Biochemist: What surface does this minibinder cover on its target, the bacterial transcriptional regulator EthR?

The target sequence is MTSSSLSRMPRKDALQNRAHILDVAGRAIGESGVDVSMDAIAKLAGVGSATLYRHFPTRDALLVALLAPHHERLHRDKAAIEAAGGDSGRMLERWIDALGDWMRAYDGLPEPLRAGWSVTASPFKSTCDGIIESTEGFLRAAQRDGFARPTASATDIFLGSLAVAWASGRSAARTDTRDRLRDLLRNGWSANEAEAAGGSGTAGEHHPAQTGDR

The 64-residue starting binder is MSREEKAYKTLKEVAKELGIDEETFLKIADKFLKLYKDKGFNPFQVLIGIALYAMEQEKAKKSS

Co-folded model of the target and the binder:
Amino acid sequence: MTSSSLSRMPRKDALQNRAHILDVAGRAIGESGVDVSMDAIAKLAGVGSATLYRHFPTRDALLVALLAPHHERLHRDKAAIEAAGGDSGRMLERWIDALGDWMRAYDGLPEPLRAGWSVTASPFKSTCDGIIESTEGFLRAAQRDGFARPTASATDIFLGSLAVAWASGRSAARTDTRDRLRDLLRNGWSANEAEAAGGSGTAGEHHPAQTGDR
Amino acid sequence: MSREEKAYKTLKEVAKELGIDEETFLKIADKFLKLYKDKGFNPFQVLIGIALYAMEQEKAKKSS
């Protein structure tokens, strides 16, 4: 039996409005990116601005709500990485890839994330704190095992991932530029001959063999 | 070529592809390299700096 909180749920028409607004906003933002105005969303949803702001006091609150299914996927990705195991450097790398996919859920998303990730009043603060905490966990394991630079920080990885996601969403970005940005991200945290503490930090893991063509 | 030299070359190429002029890139890179001289070079910091600069420039254009 659920608690009395179910008896305090919004009225059915209010729940239908919230779900309808999210559905409309998800399509509009999916098509045109995060810069779609709140007024445009209200018009597309057929609701007054007051109704929209009652459900979503700010654009960032709406974006956090739109991200909820993507955040649930990110939680599943974290659990899958942990369950699969393997060396902690590979686990960190897979986590950073999953984080980057999350940051690209909507075109333009990295900008409001960057603006709000460290602001106490931001709707993004709690979500970003949790993601940074998860990143710290993977990073510390990789540092203990010698796969990650001791000077790397979870905040830098988070912000570097935002930088890569932002650049990937711009029309000037080229296909090989995205691969090069991923390599830069990896190079920023990965231990190598210059950063290795007690020998090779890449023991057992090497770049794929260079092709001999040329 | 050192890890730092390879990272710097890649960062310069990326900045150009993002529409950041070379003079602006050099100012950002020089500022971050000076800030991290005693801590060692970290390509994350320069990449973050480039992206933050570009985002702030777009934000400034939207403000009257």

Structural biologist: It covers a largely helical, hydrophobic patch with charged edges and an adjoining loop. Binder helix 1 lies against target L181 and L184, while helix 3 runs from target D156 past A163 to W166. All the structures and binding effects we discuss are computed, not measured in a laboratory.

Biochemist: Should I worry that A to P at position 7 and L to E at position 11 might wreck binding?

Structural biologist: Yes, predicted binding is far worse, so the starting design remains the current lead. Binder L11 rests against target L184, which A7 just grazes. The mutant cannot be placed reliably, so its contacts are unknown. Proline may disrupt helix 1, and glutamate may put a charge against a hydrophobic surface.

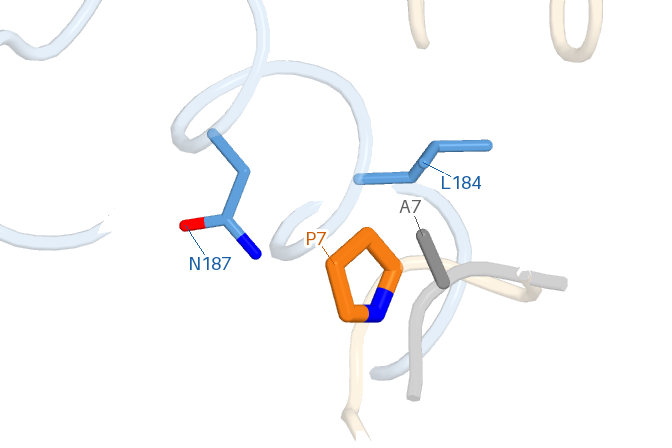
A to P at position 7 near target L184 and N187, with the old side chain gray, the new one orange and target residues blue. Only one of the repeated predictions is pictured each time, with dashes for its possible hydrogen bonds; the description keeps to bonds found in a majority of the models.

Biochemist: Would you estimate that F to L at position 44 improves, impairs or maintains binding?

Structural biologist: It likely improves it greatly, and this mutant becomes the current lead. Near the start of helix 3, phenylalanine contacts target D156, I157, L185, G188 and W189. Leucine keeps D156, L185 and G188. Binder P43 also gains target N187, while binder L47 loses target A163. I infer that a smaller hydrophobic side chain lets the helix settle better.

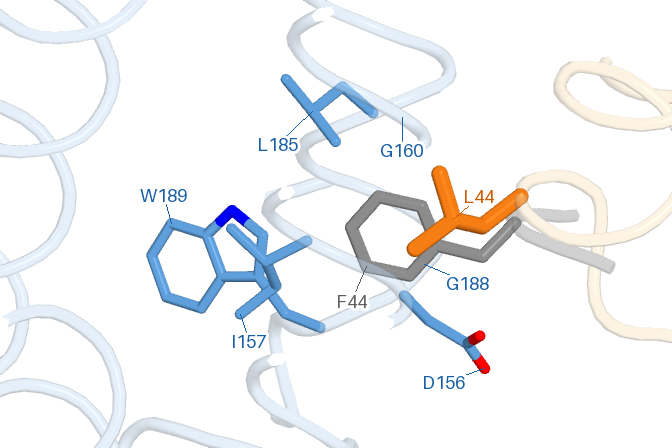
F to L at position 44 among target D156, I157, L185, G188 and W189.

Biochemist: What happens with F to L at position 41?

Structural biologist: Predicted binding gets weaker, so phenylalanine stays. From a binder loop it brushes target R149, whereas leucine finds no lasting contact. Binder E56 gains a salt bridge to target R114, so the contacts don't readily explain the decline.

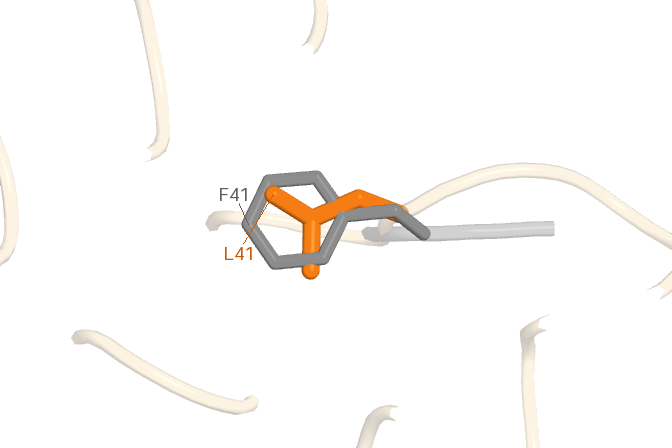
F to L at position 41, with no target residue close enough to draw.

Biochemist: Could L to Y at position 18 with P to Q at position 43 spoil binding?

Structural biologist: Yes, binding is predicted to worsen sharply, and neither is kept. On helix 1, L18 nestles against target W166, A167 and R170, but tyrosine retains only W166. On helix 3, Q43 keeps proline's contact with target N187 and adds a hydrogen bond to the G188 backbone, while binder R3 loses its hydrogen bond to N187. The ring may fit poorly, though either mutation could be responsible.

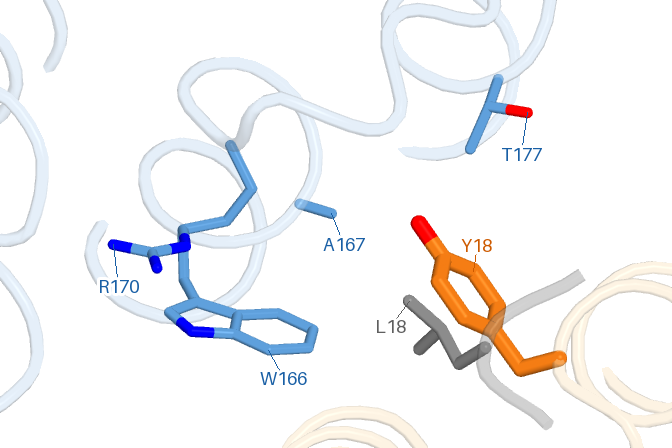
L to Y at position 18 beside target W166, A167 and R170.

Biochemist: What's your estimate for Q to Y at position 45 with L to F at position 52?

Structural biologist: Binding likely improves, and both helix 3 mutations join the current lead. Tyrosine preserves glutamine's hydrogen bond to target D156 and adds packing there. Phenylalanine keeps leucine's contact with target R114 and extends to L159, L162 and A163. Salt bridges also form from binder K39 and E56 to target D156 and R114, respectively. The rings plausibly bury more surface, but I can't credit either alone.

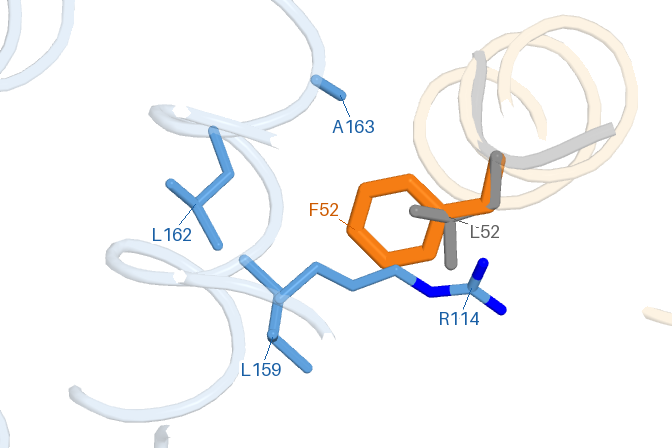
L to F at position 52 among target R114, L159, L162 and A163.

Biochemist: What if we go with E to W at position 13 and L to Q at position 18?

Structural biologist: Modelled binding weakens, so both are dropped. On helix 1, E13 skims target R174 and R180, while tryptophan leans on T177. Glutamine keeps leucine's contact with target W166 but loses A167, and binder E17 loses its salt bridge to target R180. A polar amide may suit that patch less well than leucine, though its effect isn't isolated.

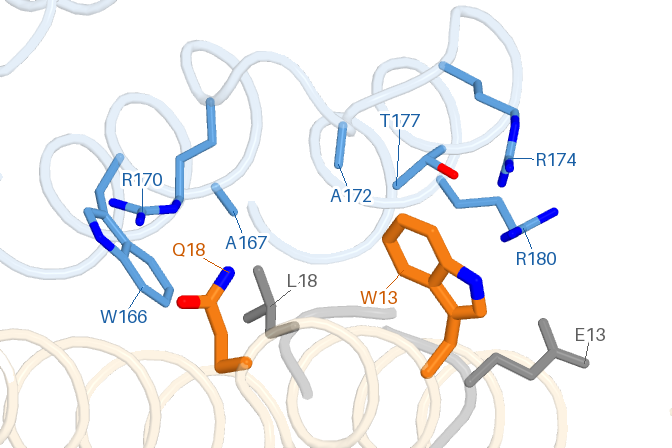
L to Q at position 18 and E to W at position 13 near target W166, A167, T177 and R180.

Biochemist: Should I be concerned about F to Y at position 32 with L to K at position 35?

Structural biologist: No, predicted binding is about the same, and the current lead stands. Neither helix 2 position engages the target consistently before or after, which may be why more polar residues are tolerated.

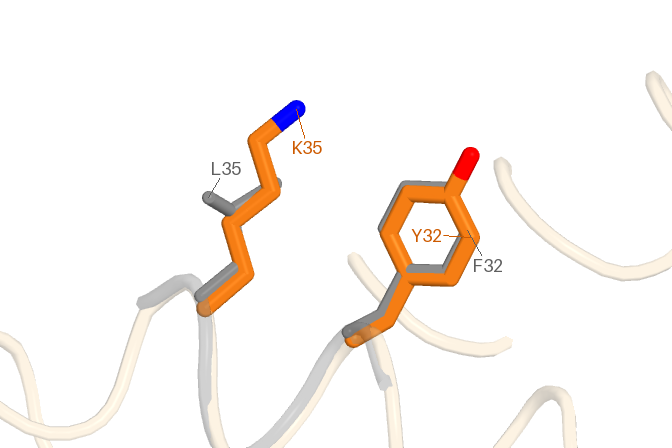
F to Y at position 32 and L to K at position 35, with no target residue close enough to draw.

Biochemist: Does R to F at position 3 help, hurt or change nothing?

Structural biologist: It likely impairs binding, so arginine stays. Early in helix 1, R3 hydrogen-bonds to the target backbone at N187, S190 and A191, and to the N187 and S190 side chains. Phenylalanine only lies against N187, since its ring cannot supply those bonds. That network seems to outweigh any repulsion between arginine and nearby target R149.

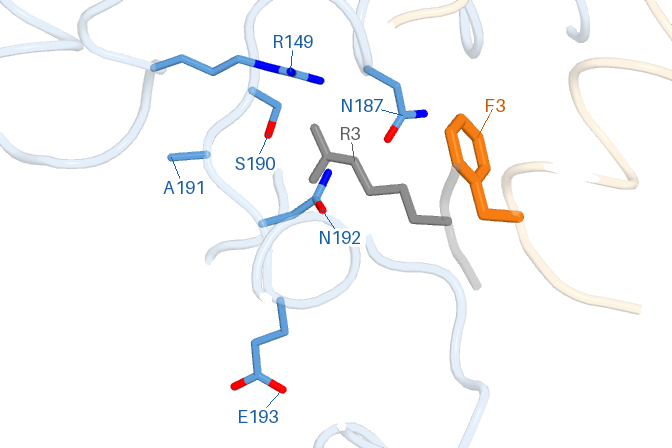
R to F at position 3 near target R149, N187, S190 and A191.

Biochemist: What does L to N at position 44 do?

Structural biologist: Binding is expected to weaken, and leucine is retained. Its packing against target D156 and G188 gives way to a hydrogen bond from asparagine to the D156 backbone. That probably doesn't repay the lost packing and the cost of taking an amide out of water.

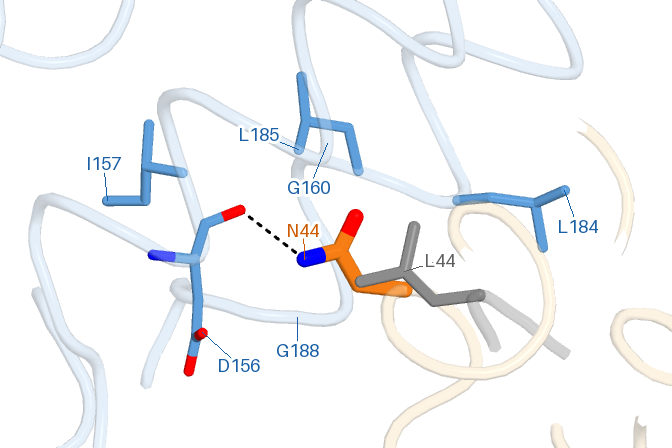
L to N at position 44 among target D156, I157, L185 and G188.

Biochemist: I'm worried about E to Q at position 13 with K to Q at position 39. Should I be?

Structural biologist: No, they are predicted to leave binding much as it is, and neither is adopted. Position 13 only grazes target R180 either way. On helix 2, K39 bridges to target D156, whereas glutamine merely brushes T151, so that salt bridge appears dispensable.

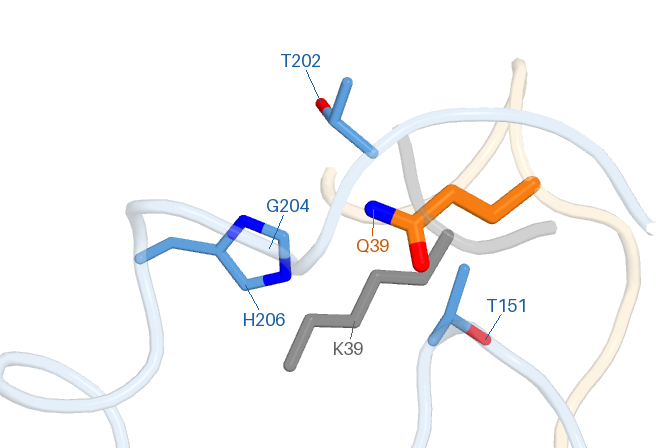
K to Q at position 39 near target T151, T202, G204 and H206, with the old binder laid onto the new pose.

Biochemist: How would you rate N to R at position 42 with A to Y at position 54?

Structural biologist: They likely maintain binding, leaving the current lead in place. In the binder loop, N42 touches target G188 and hydrogen-bonds to its backbone, while arginine has no stable partner. On helix 3, tyrosine meets target W166 as alanine does. Gains elsewhere, including a hydrogen bond from the binder's G40 backbone to target R149, may offset the losses.

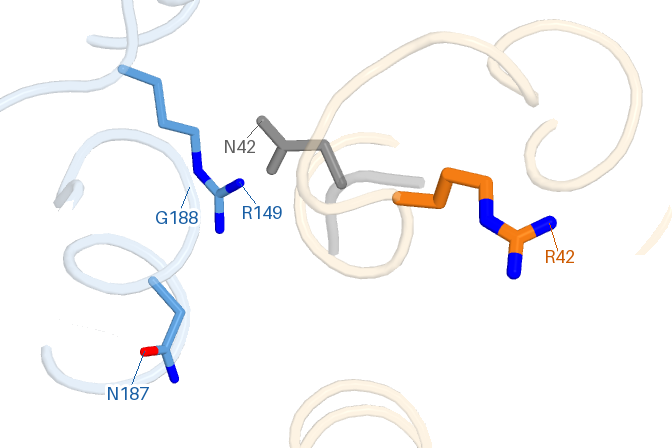
N to R at position 42 near target R149, N187 and G188.

Biochemist: What happens with L to K at position 26?

Structural biologist: Very little in the prediction, so it isn't carried forward. Neither side chain makes a persistent target contact from this spot on helix 2.

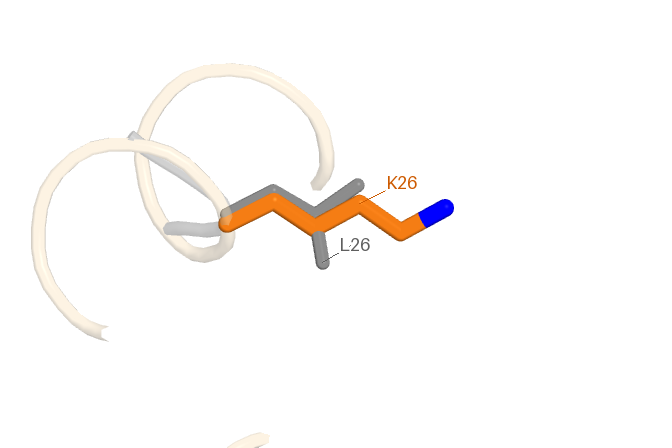
L to K at position 26, with no target residue close enough to draw.

Biochemist: Is K to S at position 62 a risk?

Structural biologist: No, computed binding is roughly unchanged, and the current lead stays. Lysine, late in helix 3, forms a salt bridge with target D35 that serine cannot replace. Such peripheral charge pairs often add little, because water competes for them.

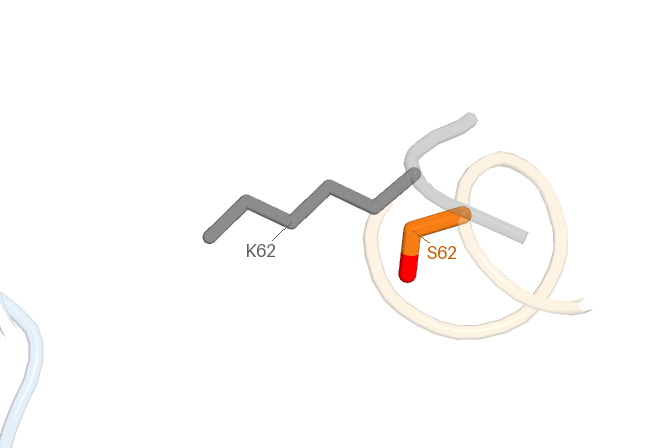
K to S at position 62, with the old binder laid onto the new pose and no target residue close enough to draw.

Biochemist: Which way would R to H at position 3 with A to Y at position 7 move binding?

Structural biologist: They likely impair it, and both are discarded. Histidine touches target A197 but loses arginine's hydrogen bonds around N187 and S190. Tyrosine presses against target D183, L184 and N187, where alanine makes only glancing contact, and binder N42 loses its bond to target G188. The added packing apparently cannot make up for the lost hydrogen bonds.

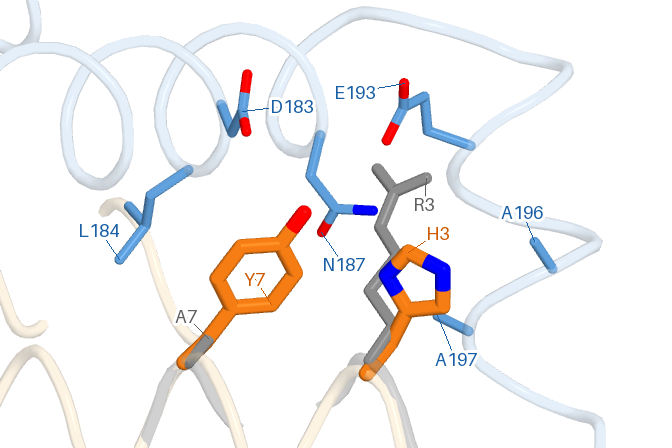
R to H at position 3 and A to Y at position 7 near target D183, L184, N187 and A197, with the old binder laid onto the new pose.

Biochemist: What comes of R to I at position 3 with E to R at position 58?

Structural biologist: Predicted binding weakens, so neither is kept. Isoleucine gives up arginine's hydrogen bonds and scarcely reaches target N187 and E193. Position 58 on helix 3 still contacts target W166, but its salt bridge to R170 becomes a meeting of positive charges. Both mutations could contribute.

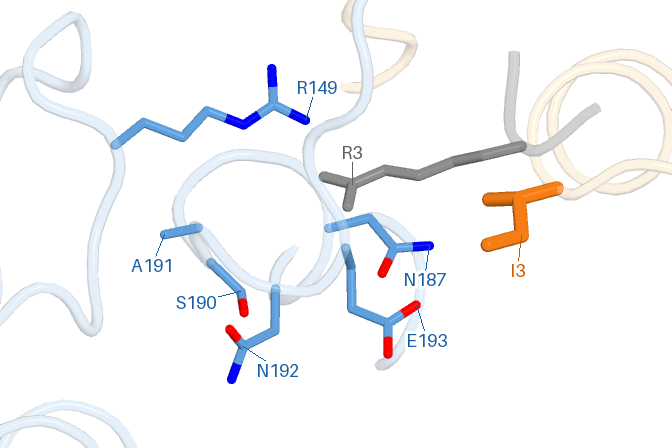
R to I at position 3 near target N187, S190, A191 and E193.

Biochemist: Might L to D at position 44 with F to M at position 52 damage binding?

Structural biologist: Yes, the predicted loss is large, and the current lead holds. Aspartate contacts target L185 in place of leucine's D156 and G188. Methionine keeps target R114 but loses phenylalanine's reach to L159, L162 and A163. A negative charge near target D156 and reduced hydrophobic coverage are both plausible costs.

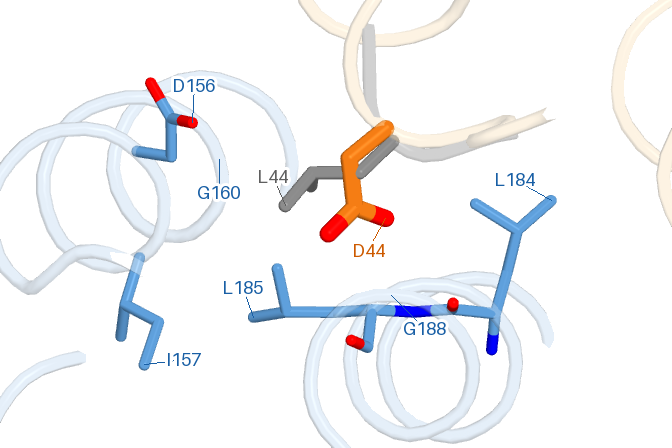
L to D at position 44 among target D156, I157, L185 and G188.

Biochemist: What do you estimate for A to F at position 7 with K to H at position 39?

Structural biologist: They likely impair binding and are left out. Phenylalanine turns alanine's light touch on target L184 and N187 into packing, while histidine loses lysine's salt bridge to target D156. Binder N42 also loses its bond to target G188, as in the mutant carrying Y7. A ring at position 7 may disturb that loop, but no mutant tests it alone.

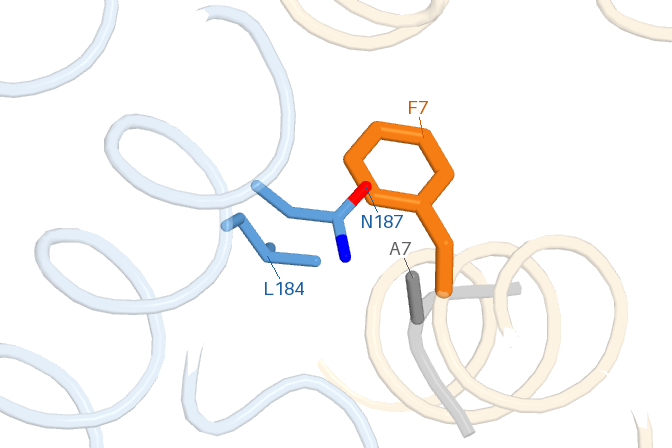
A to F at position 7 beside target L184 and N187.

Biochemist: What happens with L to K at position 18 and F to I at position 41?

Structural biologist: Modelled binding gets weaker, so neither is adopted. Lysine keeps leucine's contacts with target W166 and A167 and adds a hydrogen bond to the W166 backbone. Isoleucine loses the F41 backbone's bond to target R149 and only grazes R214. The binder also shifts, and its R3 loses hydrogen bonds to target N187 and S190, which may outweigh the local gain.

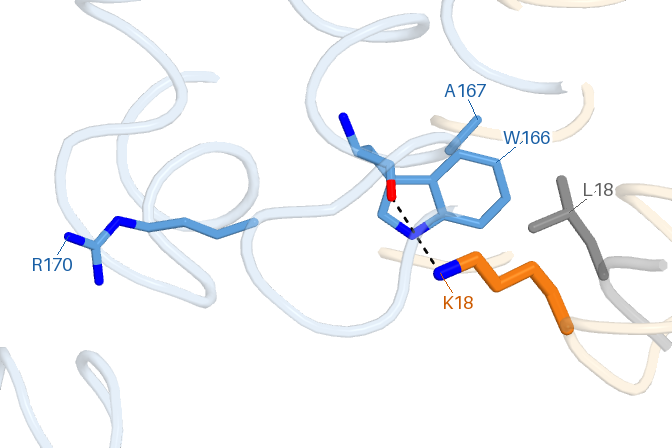
L to K at position 18 beside target W166, A167 and R170.

Biochemist: Which design comes out best overall?

Structural biologist: The one with F to L at position 44, Q to Y at position 45 and L to F at position 52. It is predicted to bind far better than the start, with a confidently modelled interface.

Its sequence is MSREEKAYKTLKEVAKELGIDEETFLKIADKFLKLYKDKGFNPLYVLIGIAFYAMEQEKAKKSS

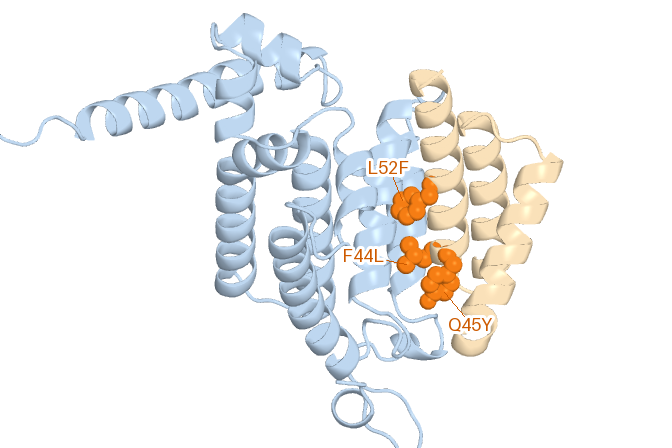
The whole final complex, with the target pale blue, the binder pale orange and side chains that differ from the start as orange spheres.

Biochemist: So what does EthR want from a binder?

Structural biologist: The clearest predicted preferences are leucine at position 44, over phenylalanine or asparagine, and arginine at position 3, hydrogen-bonding to the target loop around N187 and S190. The predictions also favor binder Y45 and F52 as a pair, one bonding to target D156 and the other covering target L159, L162 and A163. They support keeping binder F41 and, from paired mutations only, a small residue at 7 and leucines at 11 and 18.

They argue against polar or charged side chains at 44 and, less directly, proline within helix 1, a charge at 11, or a positive residue facing target R170. Binder positions 26, 32 and 35 tolerate the more polar residues tried, and the salt bridges from 39 and 62 appear optional.